User: Which surface of the target does this nanobody cover? The target is a MarR family transcriptional regulator from Leptospira.

Target sequence: MKRKAKKGDALLELLKVFLENPGLSFSRRVLQKRIRKTVRTTNYNLNRLVKSGIIRREGSILYTLSERYYLKFVHNGGKRI

Starting nanobody: QVQLVESVGGLVQPGDSLRLSCAASGPTFDSYFFAWFRQVPGKEREFVSHININGNAAYADSVEGRFTISRDSAKRTVYLQMNTLAPEDTAAYYCAAASSFNFGRVRPENYDSWGQGTLVTVSS

In silico complex, binder last:
């Protein structure tokens, strides 16, 4: 079955990865594969999320949910409420 | 405060699989993030994988798709399933633990407890 492409959703698809996986770190390569977008689209939207403070870089090549949003996960005991 | 003991590693051939386990003793297994790191002599410890308290996991690029980290609360054990092993996977493997309150989870200094390390050798 051919997958239907979802244009313009790259930012939301990246955000979903980080919100569903709090405290975990992902490289651009892994994120690109998960959201099925080009390198350019993935980098553009990662930079937007970093600039907005929703995610941060960790080390030289990894990205993770920023402390503010991660602490909300920890505050809820790491569980879905 | 948690004490970690890795299983015995091994010598394997390229393409083989190997499963490491890390027994965690001490209080509150369920409140820890766990990770695997690896180290080649002369280099710093390298992040391999980590797993949060919900069982969600992430991996370094070099092992994504080949390695799987998991945790079993009933057995208080963390696992690393390593498939399609290659010579570049040869290293000492360490399990590590950090409370869920730690931030910046891919660097060794973010982990409070460490196993002794176990050698995995993939012949070239």
């Amino acid at each position: 079955m051919k997958r239907k492409a979802k244009k313009g959703d790259a930012l939301l698809e990246l955000l979903k990865v980080f919100l569903e996986n709090p405290g975990l770190s992902f490289s651009r390569r892994v994120l690109q594969k998960r959201i099925r977008k080009t390198v350019r689209t993935t980098n553009y939207n990662l930079n937007r999320l970093v600039k907005s403070g929703i995610i941060r870089r960790e080390g030289s090549i990894l990205y993770t949910l920023s402390e503010r949003y991660y602490l909300k996960f920890v505050h809820n005991g790491g569980k879905r409420i | 405060q948690v004490q970690l003991v890795e299983s015995v590693g091994g010598l394997v051939q390229p393409g083989d699989s190997l499963r490491l386990s890390c027994a965690a003793s001490g209080p509150t297994f369920d409140s820890y993030f766990f990770a695997w790191f690896r180290q080649v002599p002369g280099k710093e410890r390298e992040f391999v994988s980590h797993i949060n308290i919900n069982g969600n996991a992430a991996y370094a690029d070099s092992v994504e798709g080949r390695f799987t980290i998991s945790r079993d609360s009933a057995k208080r054990t963390v696992y690393l399933q390593m498939n399609t092993l290659a010579p570049e996977d040869t290293a000492a493997y360490y399990c590590a633990a950090a409370s869920s309150f730690n931030f910046g989870r891919v660097r060794p200094e973010n982990y409070d407890s460490w196993g002794q390390g176990t050698l995995v050798t993939v012949s070239s």

Model: It covers the target's loop from Asn21 to Ser27, strand residues such as Arg56, Glu58 and Leu62, and a helix bearing Glu67 and Tyr70. CDR2 lies along the loop, while CDR3 meets the strands and helix. Numbering runs sequentially along each chain, with no antibody scheme. All structures here are predicted, and every outcome is computed from their interfaces rather than measured.

User: What does F33Y do in the nanobody's CDR1?

Model: F33Y is predicted to destabilize the complex. Phe33 rests against the target's Gly23 and Tyr70, and the mutant has no reliable modelled pose. The added hydroxyl may be unwelcome in this largely nonpolar contact.

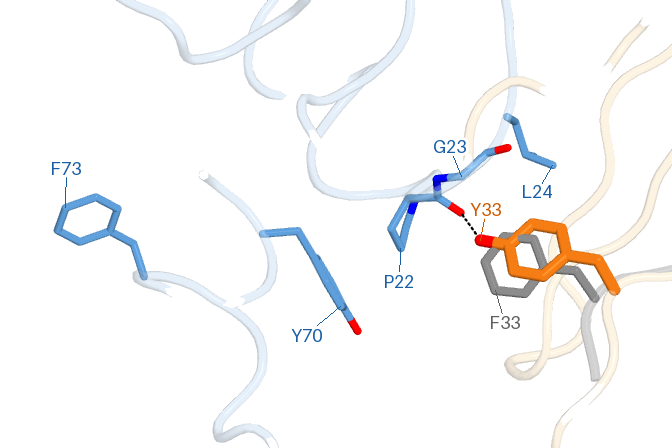
F33Y near the target's Gly23 and Tyr70, with the old side chain gray, the new one orange and target residues blue. These views use one predicted model apiece and draw its polar contacts as dashes; some don't hold up in repeat predictions, and the text doesn't count them.

User: And R105A, in CDR3?

Model: The prediction for R105A is a less stable complex. Arg105 lies against the target's Tyr70 and hydrogen-bonds to it, while its backbone bonds to Glu58. The mutant's placement is uncertain, but alanine lacks the reach and polar tip for those side-chain contacts.

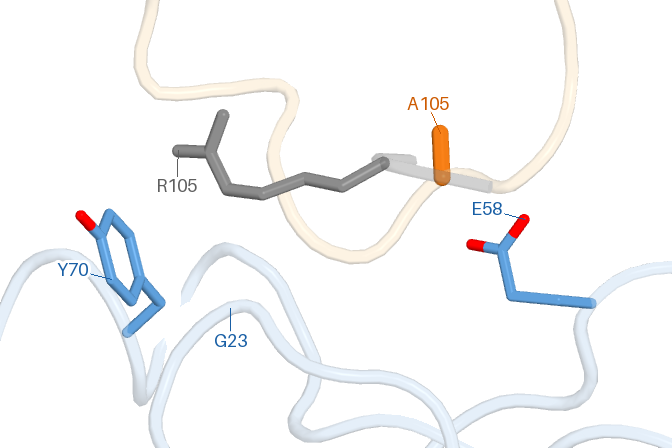
R105A with the target's Gly23, Glu58 and Tyr70.

User: How about N102Y?

Model: N102Y is predicted to destabilize the complex. Asn102 in CDR3 only grazes the target's Tyr70, and no dependable pose emerges with tyrosine. So faint a contact doesn't explain the result.

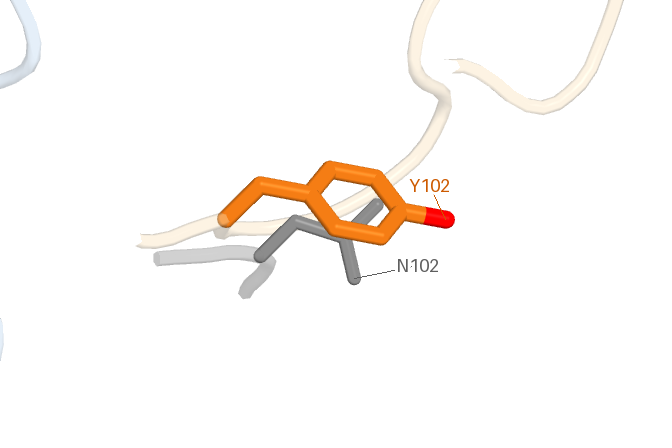
N102Y, with no target residue close enough to show.

User: What about its neighbour, with F103E?

Model: A large destabilization is predicted for F103E. Phe103 nestles against the target's Arg56, Ser66, Glu67 and Tyr70. The mutant cannot be placed with confidence, plausibly because it trades a broad ring for a negative charge beside Glu67.

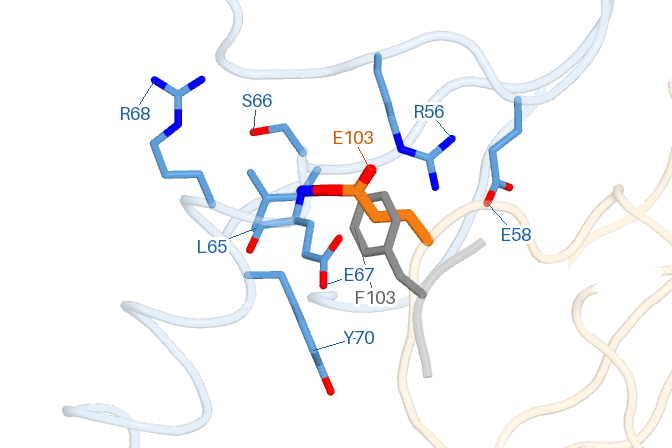
F103E among the target's Arg56, Ser66, Glu67 and Tyr70.

User: In CDR2, how does H50F fare?

Model: H50F is predicted to destabilize the complex greatly. His50 sits against the target's Leu24 and Ser25 and hydrogen-bonds to the Ser25 backbone. Phenylalanine keeps a ring but cannot make that bond, which may be why no clear pose results.

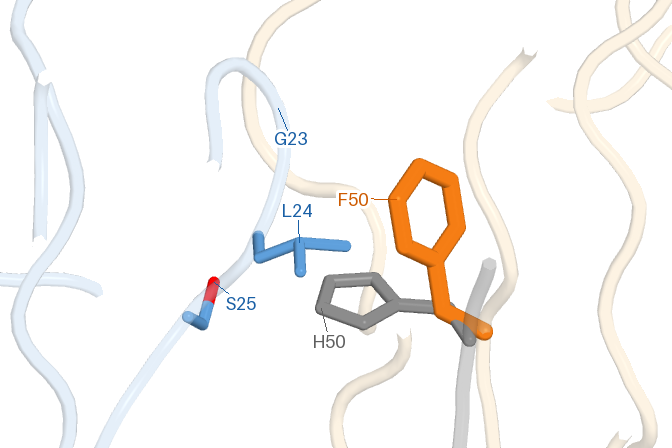
H50F beside the target's Leu24 and Ser25.

User: What happens with F33Q?

Model: With F33Q, predicted stability falls sharply. A polar amide replaces the ring that meets the target's Gly23 and Tyr70, and the binding arrangement is unresolved. As with tyrosine, polarity seems a poor fit here.

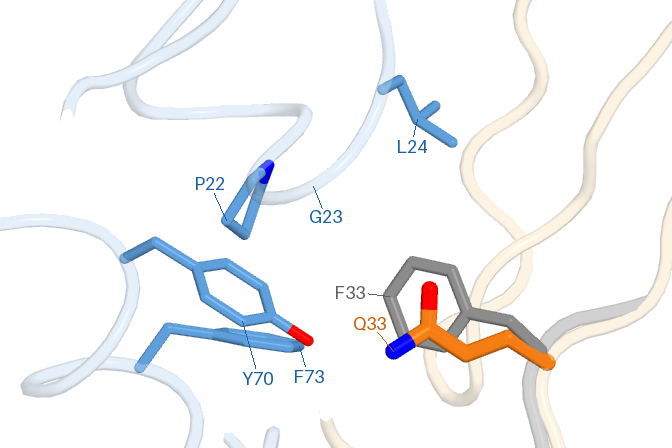
F33Q laid onto the earlier design's pose, near the target's Gly23 and Tyr70.

User: And N56T?

Model: N56T is predicted to destabilize the complex severely. Asn56 in CDR2 just brushes the target's Glu20, Asn21 and Leu24, and the mutant has no trustworthy pose. Those light contacts leave the size of the effect unexplained.

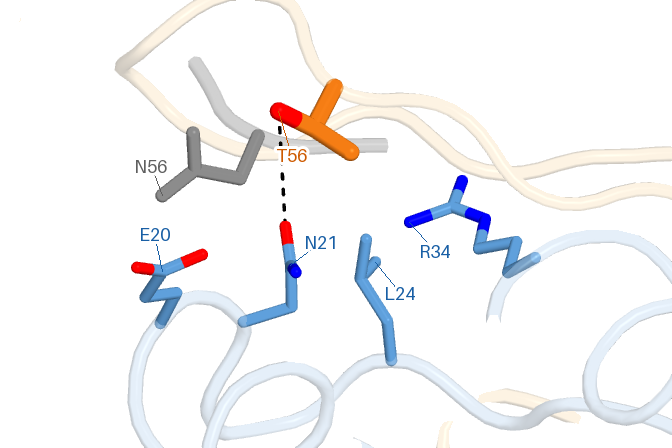
N56T near the target's Glu20, Asn21 and Leu24.

User: What does F33I give?

Model: F33I is predicted to stabilize the complex, and this mutant becomes the current lead. Where phenylalanine presses on the target's Gly23 and Tyr70, isoleucine only skims Tyr70. Since direct contact shrinks, the benefit may be indirect, with a compact nonpolar residue letting nearby loops settle.

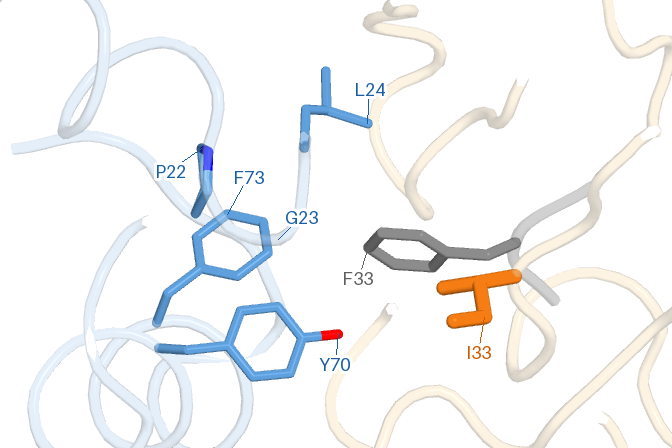
F33I near the target's Gly23 and Tyr70.

User: Building on that lead, what about A57D?

Model: A57D is predicted to make the complex far less stable. Ala57 in CDR2 lightly touches the target's Leu24, and the mutant's pose is undetermined. A charge beside that leucine could be costly, or aspartate could disturb the nanobody's local shape.

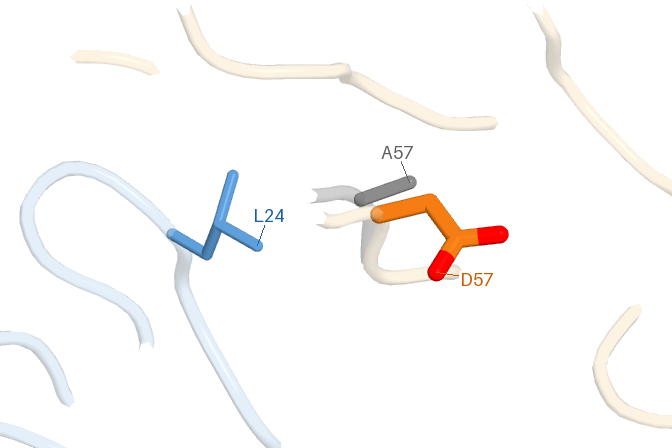
A57D beside the target's Leu24.

User: How does I53E turn out?

Model: The complex is predicted to be heavily destabilized by I53E. Ile53 in CDR2 leans on the target's Phe73 and Gly78. No convincing pose appears with glutamate, whose charge probably suits that nonpolar patch poorly.

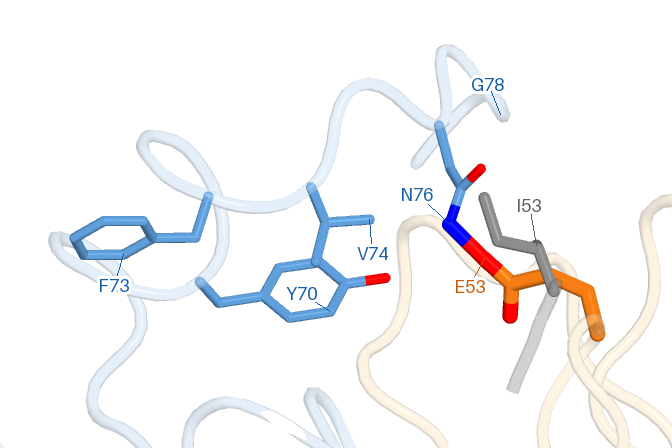
I53E near the target's Phe73 and Gly78.

User: And N52A, next door?

Model: N52A is predicted to destabilize the complex strongly. Asn52 hydrogen-bonds to the backbone of the target's Pro22, which alanine's methyl cannot do. The mutant lacks a credible pose, suggesting that this bond helps position CDR2.

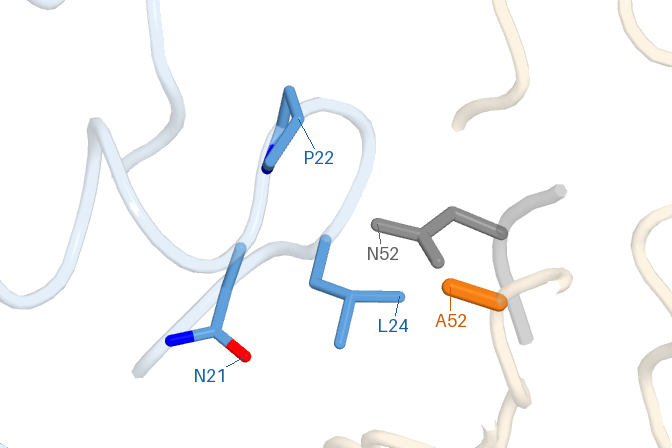
N52A by the target's Asn21, Pro22 and Leu24.

User: What is the effect of I51V?

Model: I51V leaves predicted stability about the same, so the current lead keeps isoleucine. Both side chains make only glancing contact with the target's Leu24, so the missing carbon apparently matters little.

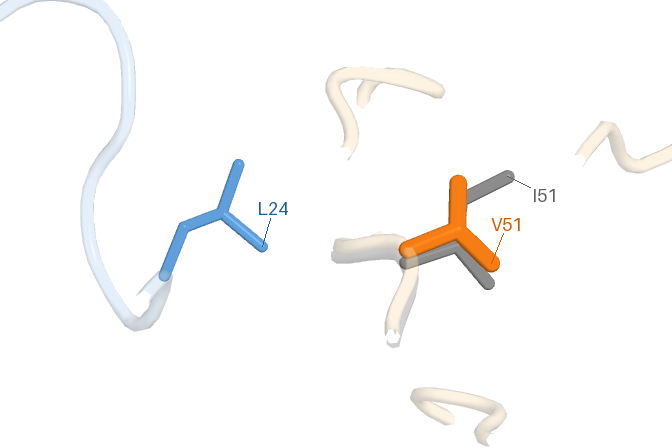
I51V beside the target's Leu24.

User: What about H50V?

Model: For H50V, the prediction is a major destabilization. Valine offers neither histidine's ring against the target's Leu24 and Ser25 nor its bond to the Ser25 backbone, and the pose is in doubt. Both phenylalanine and valine lack a polar group, pointing to that bond as the likely requirement.

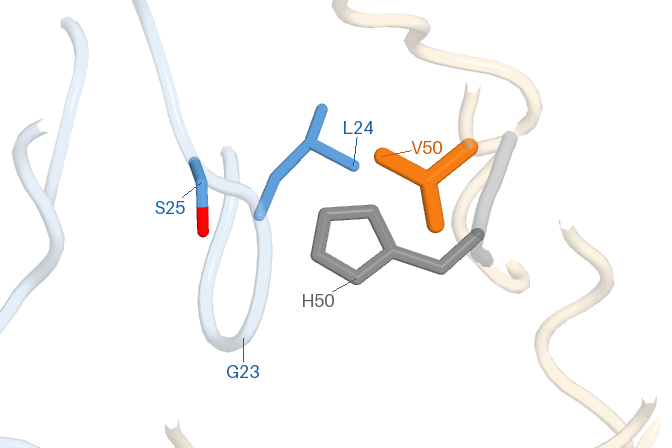
H50V next to the target's Leu24 and Ser25.

User: Back in CDR3, what does S100D do?

Model: S100D is predicted to destabilize the complex. Aspartate keeps serine's backbone hydrogen bond to the target's Tyr70 and adds a salt bridge with Arg80. However, the nanobody's Phe101 comes away from Val74, and its Val106 loses a backbone bond to Glu58. The new charge pair may pull CDR3 out of position.

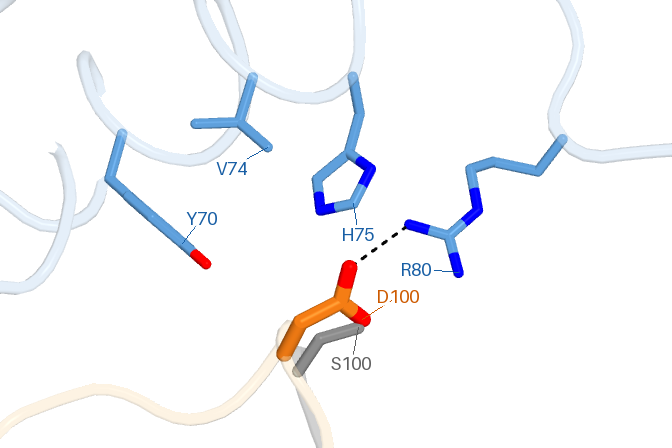
S100D with the target's Tyr70, Val74 and Arg80.

User: And R105Y?

Model: R105Y is predicted to destabilize the complex markedly. In the current lead, Arg105 sits close to the target's Arg56, a like charge, yet tyrosine gives no settled pose. With Glu58 and Glu67 also nearby, the positive charge may be useful overall, which would fit the alanine result too.

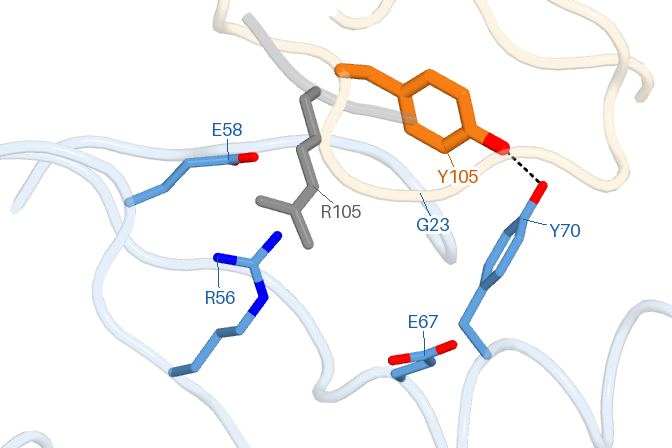
R105Y among the target's Arg56, Glu58, Glu67 and Tyr70.

User: How does S100K fare?

Model: S100K is predicted to stabilize the complex greatly, making this mutant, which also carries F33I, the current lead. Lysine has no persistent target contact, so serine's backbone bond to Tyr70 goes, as does the contact of the nanobody's Phe101 with Val74. In exchange, its Phe103 and Gly104 gain backbone hydrogen bonds to the target's Arg56 and Ser25, respectively. CDR3 seems to reseat, perhaps because lysine is pushed away from Arg80, which attracts aspartate.

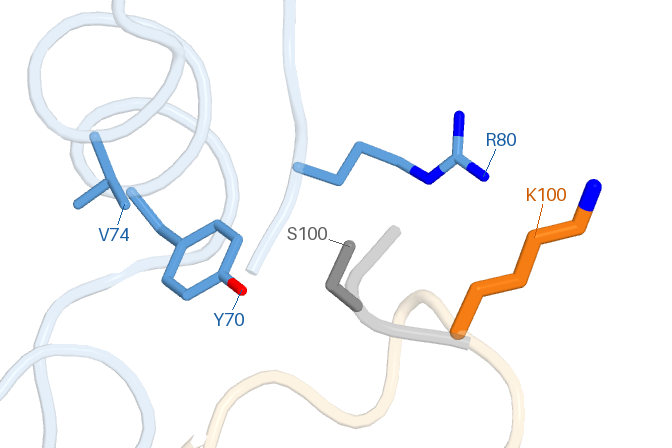
S100K near the target's Tyr70, Val74 and Arg80.

User: What happens with I33V on that background?

Model: Predicted stability is essentially unchanged by I33V, and isoleucine stays. Neither residue touches the target consistently now, so either compact nonpolar side chain seems adequate.

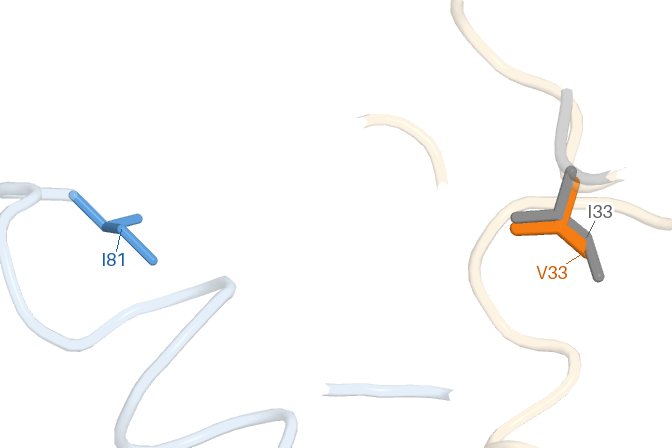
I33V with the target's Ile81.

User: And V106M?

Model: A steep drop in stability is predicted for V106M. Methionine still lies against the target's Glu58 and Leu62, but valine's backbone bond to Glu58 disappears. The nanobody also loses Phe103's backbone bond to Arg56, Asn52's contact with Leu24 and Glu64's salt bridge with Lys33. Its Ile53 and Asn54 gain contact with Phe73, and Asn54 bonds to the Gly78 backbone, evidently without compensating. The longer side chain may tilt the whole nanobody.

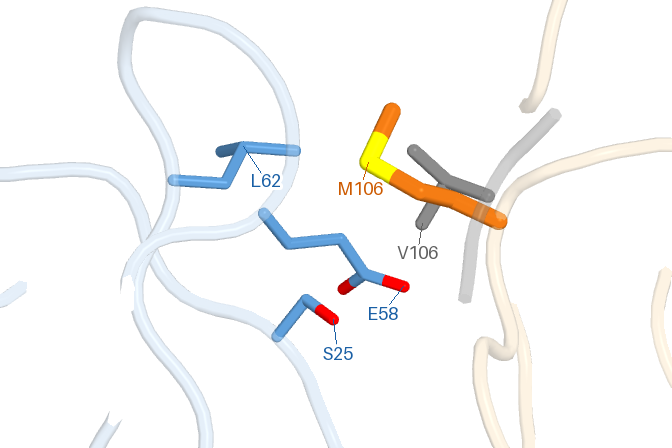
V106M by the target's Ser25, Glu58 and Leu62.

User: What does S31F do?

Model: S31F is predicted to be roughly neutral and is not carried forward. This CDR1 position makes no lasting target contact as serine or phenylalanine, so the ring presumably has nothing to grip.

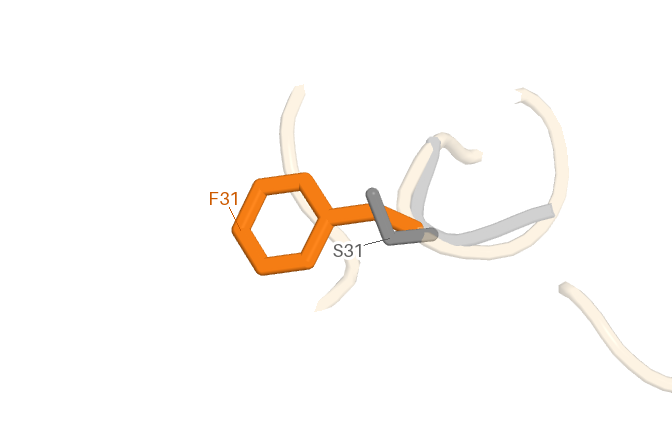
S31F, with no target residue near enough to show.

User: Which design is best overall?

Model: The mutant carrying F33I and S100K. It has a confidently modelled interface and is predicted to form a far more stable complex than the starting nanobody.

Final sequence: QVQLVESVGGLVQPGDSLRLSCAASGPTFDSYIFAWFRQVPGKEREFVSHININGNAAYADSVEGRFTISRDSAKRTVYLQMNTLAPEDTAAYYCAAASKFNFGRVRPENYDSWGQGTLVTVSS

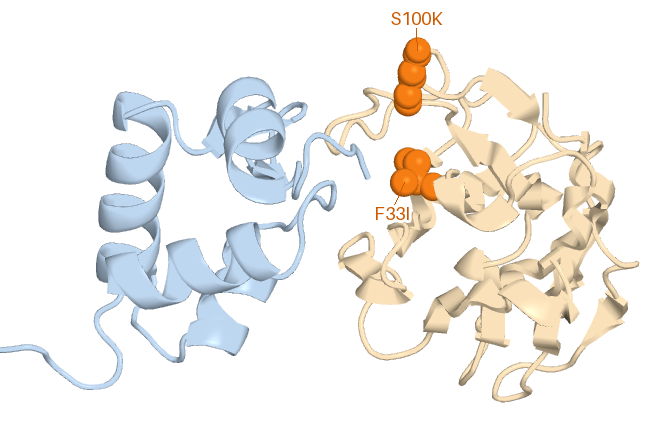
The final complex, with the target pale blue, the nanobody pale orange and the F33I and S100K side chains as orange spheres.

User: What does this target want from a binder?

Model: Along the target's loop, the predictions favor polar side chains that reach its backbone: the nanobody's His50 to Ser25, Asn52 to Pro22 and Asn56 to Glu20. Small Ala58 fits against Leu24 and Phe26. In the nanobody's framework, acidic Asp61 bonds to Ser27 and Glu64 pairs with Lys33, though no change tests those three positions.

Across the strands and helix, they favor aromatic CDR3 residues, with Phe101 on the target's Leu71 and Phe103 on Glu67, Tyr70 and Leu71. Positive Arg105 pairs with Glu67, and short, branched Val106 fits against Glu58 and Leu62. Backbone bonds from the nanobody's Phe103, Gly104 and Val106 appear to anchor this loop. A compact nonpolar residue at 33 and lysine at 100 seem to help indirectly.

The predictions argue against acidic residues at the nanobody's 53, 57, 100 and 103, polar ones at 33, tyrosine at 102 and methionine at 106. They also disfavor the tested replacements of His50, Asn52, Asn56 and Arg105. A new contact appears worthwhile only when the rest of the interface stays well seated.